The target is a KTSC domain-containing protein.

Target sequence: MTTYRIKVGYHNPSALTFMQLDEQLADHAFYSARADADSGGFRYFQEYEYQSDSADYCSVCSMAYHHACKVRKCPLVLVEIKEDHPG

Starting binder sequence: SPELSEYGWKLAQRLVTLGYLAENTKSPVKKAELRAKFDAVLAELRTMPLPEEVKEAMRAAYNNKKAN

Nothing here has been measured in the laboratory: all structures and effects on binding are a model's predictions.

What does L4I+A61M do to the starting binder?

Prediction: Affinity is far higher, by the model, and this candidate becomes the incumbent, the design that subsequent edits build on. Loop residue I4 keeps leucine's backbone hydrogen bond to target H11 and adds one to target Y44, also resting against that residue. M61, in helix 3, loses alanine's contact with target L78. Elsewhere, binder E3 gains a salt bridge to target R43, and binder E6 a backbone hydrogen bond to target H11. The contacts point toward the loop, but neither edit is isolated.

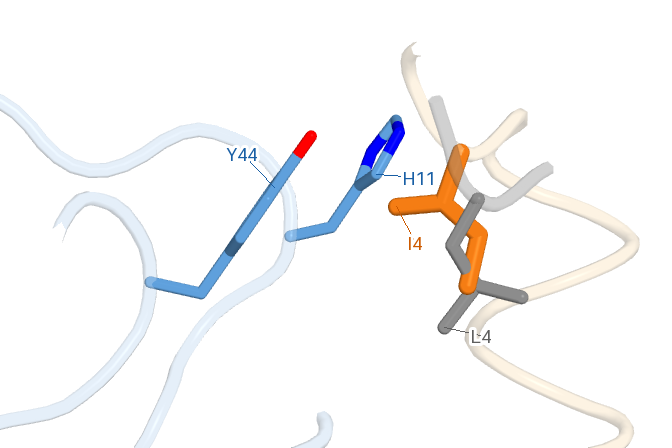
L4I beside target H11 and Y44, with the old side chain gray, the new one orange and target residues blue. Only one of the repeated predictions is pictured each time, with dashes for its possible hydrogen bonds; the text goes by what most predictions agree on, which may be fewer bonds.

How does S5N, next along the loop, fare?

Prediction: The model finds this candidate far less likely to bind. Serine and asparagine both only graze target H11, yet the bonds just gained by binder E3 and E6 disappear, and binder W9 loses target F45. Serine may help by shaping the loop.

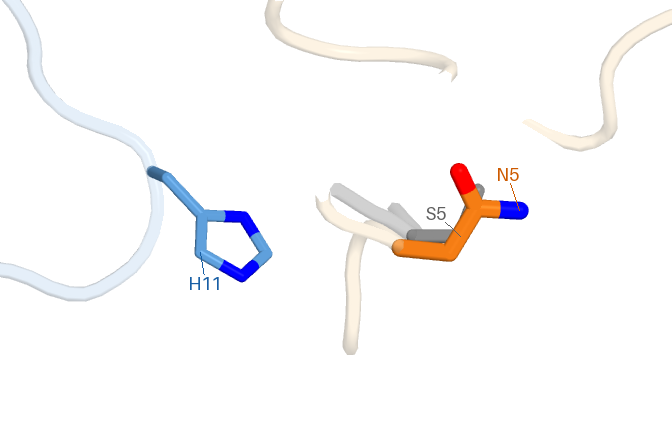
S5N beside target H11.

What follows from M58Q in helix 3?

Prediction: Computed affinity is much lower. Methionine only brushes target L76 and L78, and the glutamine candidate cannot be placed reliably, so contacts explain little. A polar amide may be a poor fit in these hydrophobic surroundings.

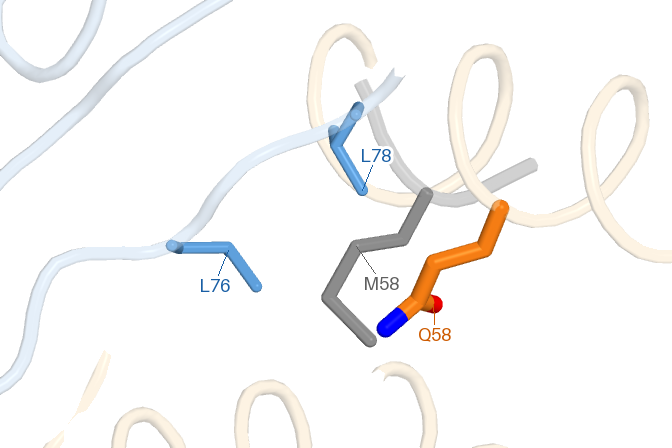
M58Q near target L76 and L78.

What if two glutamates change together, in E6D+E53A?

Prediction: Binding is far less likely, by the model, and the candidate's position is uncertain. In the incumbent, E6 in helix 1 makes a backbone hydrogen bond to target H11, while E53 in helix 3 lies along target F42 through F45 and hydrogen-bonds to that stretch's backbone. Alanine lacks glutamate's reach and polar tip, a plausible cost, though E6D may contribute.

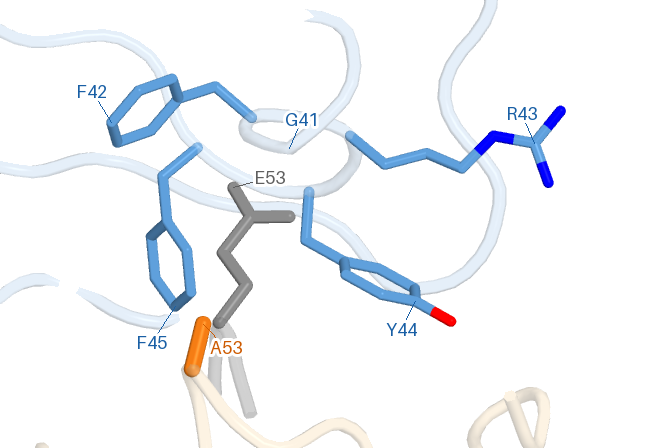
E53A, overlaid on the incumbent's pose, with target G41 through F45.

How does the binder respond to W9F in helix 1?

Prediction: Modelled affinity is far lower, with no dependable placement. Tryptophan lies against target G9, Y10, H11, Y44, F45 and L76 and hydrogen-bonds to the backbone of target C74. Phenylalanine is smaller and has no ring NH to donate, differences that this incumbent apparently cannot absorb.

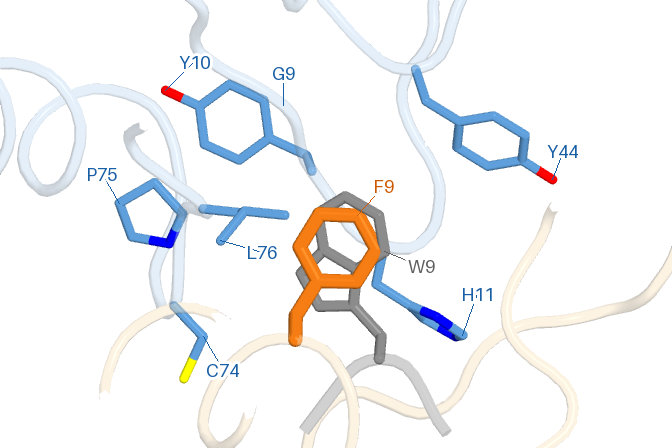
W9F among target G9, Y10, H11, Y44, C74 and L76.

And W9M+K10I, in the same helix?

Prediction: This candidate is much less likely to bind, by the model. Methionine retains target Y10, H11 and L76 but gives up tryptophan's other contacts, including the hydrogen bond. I10 reaches target C74, whereas lysine has no stable partner. That addition seems insufficient to offset replacing a broad ring with a flexible chain.

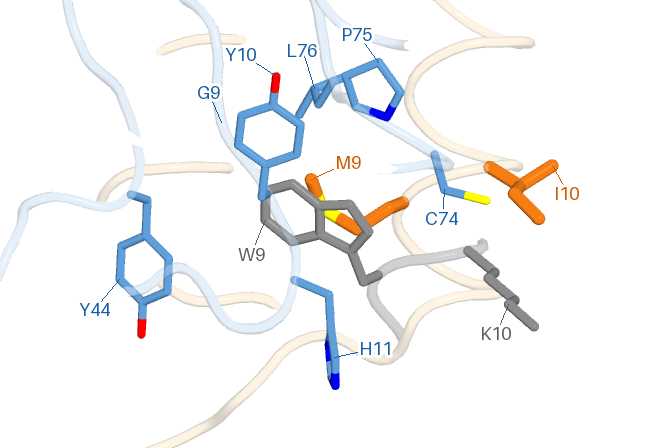
W9M+K10I with target Y10, H11, Y44, C74 and L76.

What comes of A57V in helix 3?

Prediction: Computed affinity is higher, and V57 joins the incumbent. Alanine meets only target F45, while valine also reaches target L76 and L78, suggesting that its branched side chain fills this hydrophobic patch better. Nearby, binder E56 gains a salt bridge to target K7 and binder A60 meets target L78, although binder E3 loses its salt bridge.

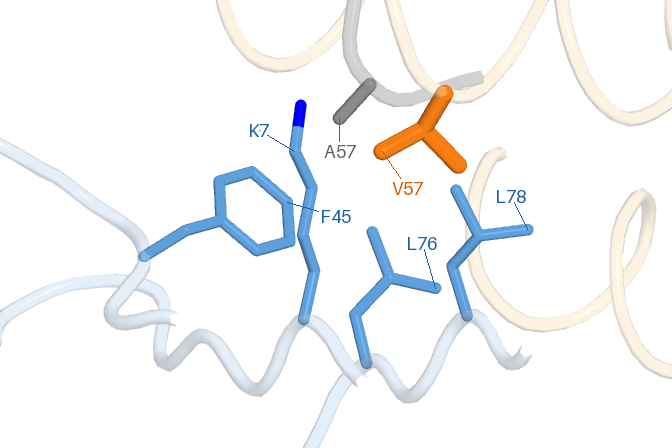
A57V with target K7, F45, L76 and L78.

Where does Y20F+E53M+M61I lead?

Prediction: The model rates binding far less likely and settles on no trustworthy arrangement. In the incumbent, Y20 in helix 1 hydrogen-bonds to the backbone of target V77 and V79, E53 forms a salt bridge with target R43, and M61 touches target L78. Removing the hydroxyl or the charge could be costly, but the edits cannot be separated.

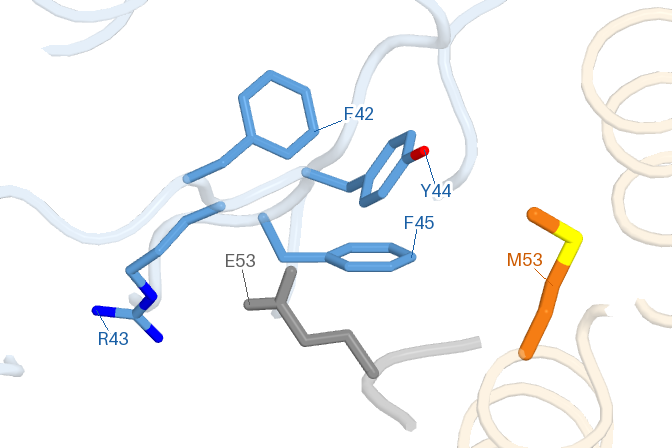
E53M, superimposed on the incumbent's pose, with target F42, R43, Y44 and F45.

What about Y7E+W9F+N24T, all in helix 1?

Prediction: Expected affinity is much lower. Neither residue at binder position 7 holds a target contact, and T24 meets target C58 as asparagine does. The clearest change is at binder F9, which loses target Y44 and F45 and the hydrogen bond to target C74. That fits the earlier result for W9F alone.

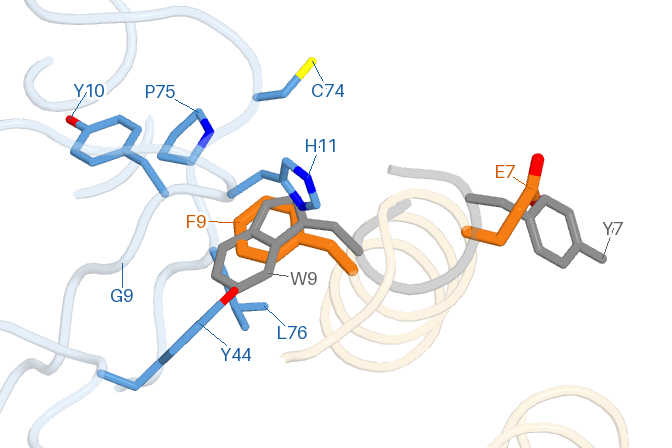
Y7E+W9F with target G9, Y10, H11, Y44, C74 and L76.

What does the model make of E3Y+I4T+Y20V?

Prediction: It judges this candidate far less likely to bind and cannot position it reliably. In the incumbent's loop, E3 only grazes target Y44, while I4 rests against it. Binder Y20 meets target Y57 and C61 besides making its hydrogen bonds. Polar threonine may suit target Y44 less well, and valine lacks tyrosine's hydroxyl, but any of the edits could be responsible.

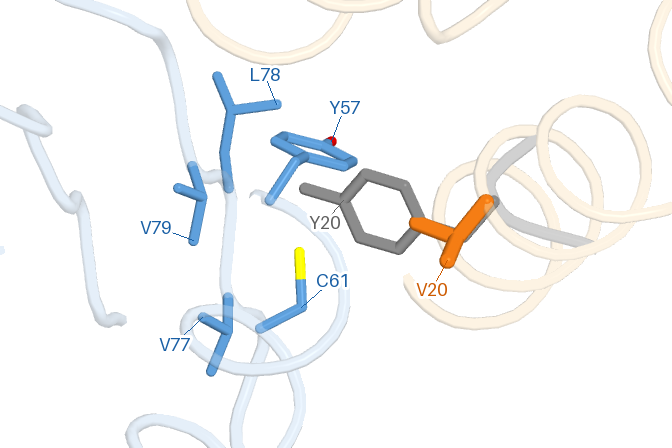
Y20V with target Y57, C61, V77, L78 and V79.

How does E23F, farther along helix 1, compare?

Prediction: This candidate is more likely to bind, by the model, and becomes the incumbent. Glutamate touches target Y57, while phenylalanine covers both target Y57 and C58. An uncharged ring plausibly suits this tyrosine and cysteine surface better than a carboxylate, which is costly to remove from water.

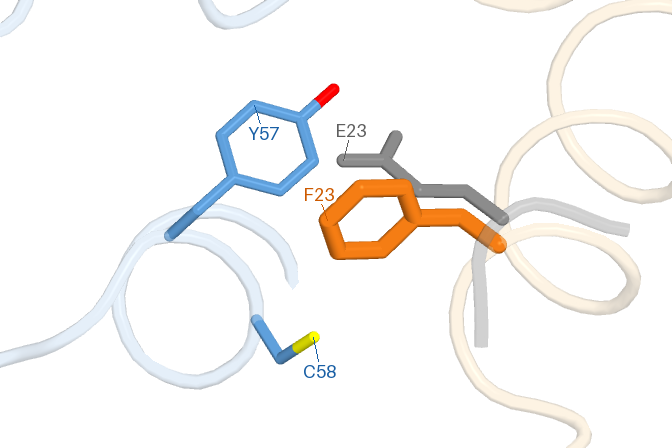
E23F beside target Y57 and C58.

What is the effect of Y20A+N24V+M61A?

Prediction: Modelled affinity is higher, and all three edits are carried forward. Binder Y20, by now engaging target C58, C61 and S62, gives way to an alanine against target Y57. V24 keeps target C58 and adds target Y57, while the restored A61 only skims target L78. Binder V16, F23 and A60 gain target L78, I81 and E80, respectively, although binder F23 loses target C58 and binder V57 loses target L76. Less bulk may let the helices settle differently, but no single edit can be credited.

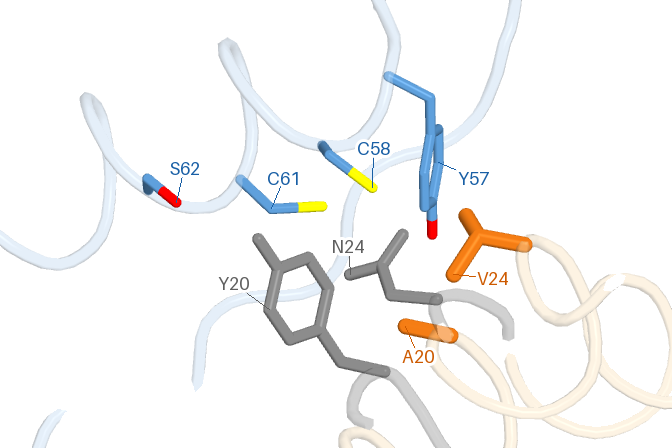
Y20A+N24V with target Y57, C58, C61 and S62.

What happens when F23Y adds a hydroxyl?

Prediction: Computed affinity is about the same, so the incumbent stays. Either ring lies against target Y57 and I81, suggesting that the aromatic surface matters here and the hydroxyl adds little.

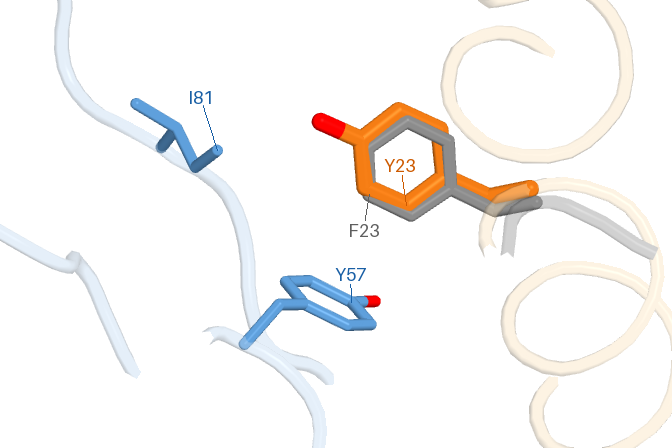
F23Y beside target Y57 and I81.

How does E56W in helix 3 turn out?

Prediction: The model finds binding about as likely as before, and E56 remains. Glutamate only just reaches target K7, whereas tryptophan spreads over target K7, F42 and E47. Meanwhile, binder A60 loses target E80. Covering more surface at one position need not improve the whole design.

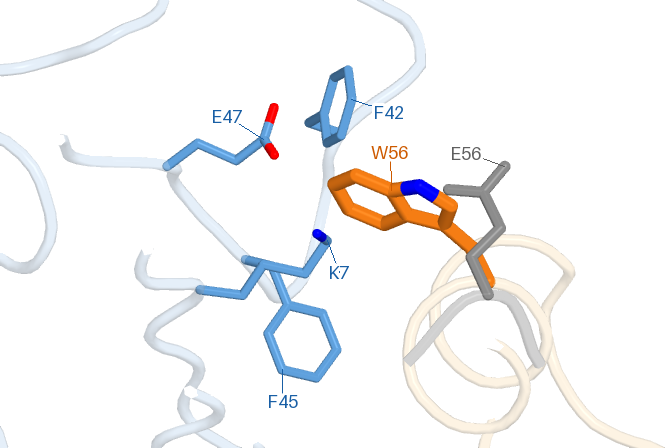
E56W with target K7, F42, F45 and E47.

What does E6N do near the start of helix 1?

Prediction: Expected affinity is essentially unchanged, and the edit is not kept. Both residues make only glancing contact with target H11, so the negative charge appears dispensable in this incumbent.

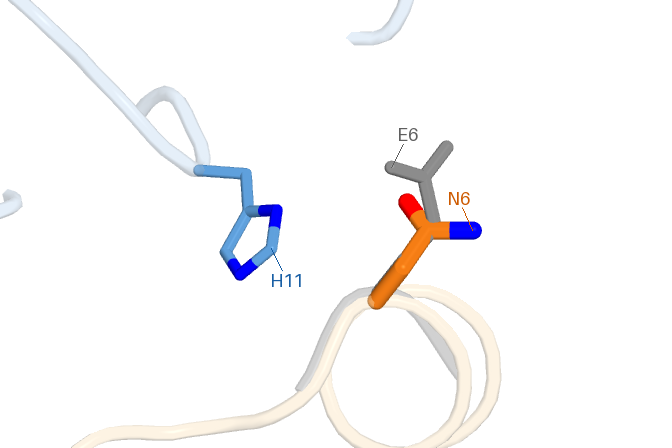
E6N near target H11.

And N64I, late in helix 3?

Prediction: By the model, this candidate is about as likely to bind as the incumbent, which stands. Asparagine hydrogen-bonds to target Y57 and the backbone of target V79; isoleucine instead leans on target L78. Polar bonding and hydrophobic contact seem to trade roughly evenly.

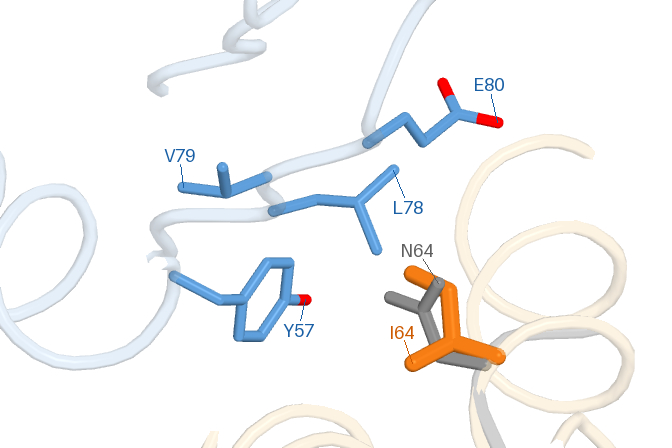
N64I with target Y57, L78, V79 and E80.

What results from W9F+K66A?

Prediction: Modelled affinity holds about level, and neither edit is adopted. F9 loses target Y44 and the hydrogen bond to target C74, but this time retains target F45. Binder position 66, in helix 3, has no lasting target contact either way. The edits adopted since W9F was last tried may cushion the smaller ring, though a contribution from K66A cannot be excluded.

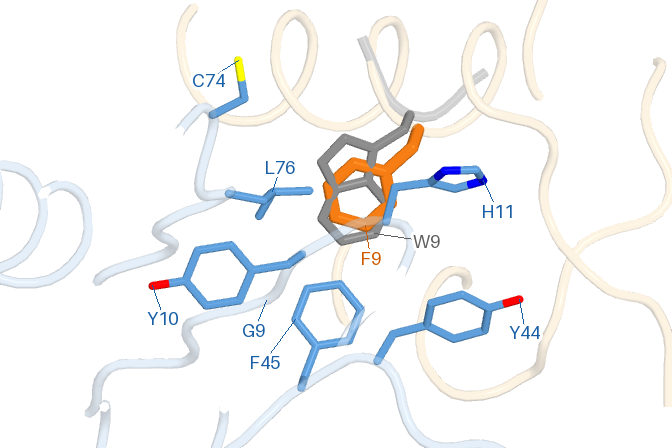
W9F among target G9, Y10, H11, Y44, F45, C74 and L76.

How does V24Y+E56W+A60M fare?

Prediction: Computed affinity is lower, and the incumbent stays. Binder Y24 keeps target C58 but loses target Y57, and W56 only brushes target K7, as glutamate does. M60, in helix 3, adds target K7 to alanine's contacts with target L78 and E80, while binder I4 loses its backbone hydrogen bond to target Y44. Since E56W alone changes little, the cost probably comes from the other edits or their combined bulk.

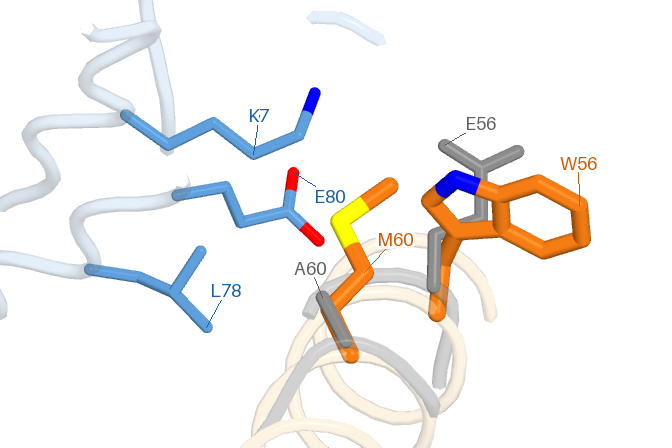
E56W+A60M with target K7, L78 and E80.

The best design overall carries L4I+Y20A+E23F+N24V+A57V, and its predicted affinity is far higher than the starting binder's, with a confidently modelled interface.

Final binder sequence: SPEISEYGWKLAQRLVTLGALAFVTKSPVKKAELRAKFDAVLAELRTMPLPEEVKEVMRAAYNNKKAN

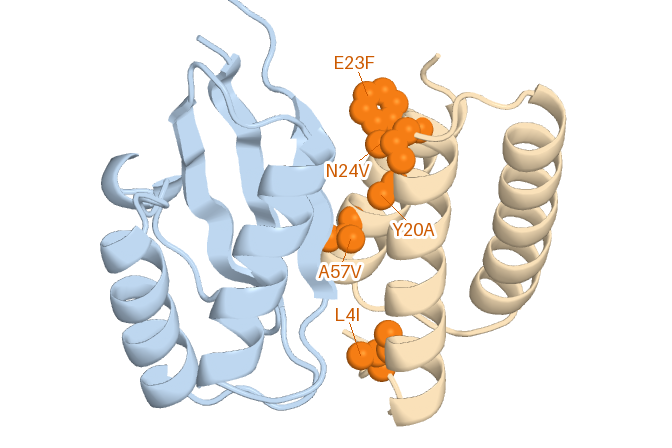
The whole final complex, with the target pale blue, the binder pale orange and side chains that differ from the start as orange spheres.

The predictions favor a broad aromatic ring at binder position 9, against target G9 through H11, F45 and L76. Tryptophan, which also hydrogen-bonds to the backbone of target C74, is the safest choice; phenylalanine holds level in only one setting. They also favor valine at binder position 57, on target F45 and L78, and phenylalanine or tyrosine at binder position 23, on target Y57 and I81. Combined edits lend less direct support to binder I4 beside target Y44, the polar tip of binder E53 along target R43 through F45, and compact, nonpolar binder A20 and V24 around target Y57.

By the model, the edits to avoid are S5N and M58Q, even though both positions scarcely meet the target. Candidates that remove the ring at binder position 9, make position 53 nonpolar, or enlarge positions 24, 56 and 60 together also fare worse. Binder positions 6, 56 and 64 appear more forgiving, each accepting a single edit with little predicted change.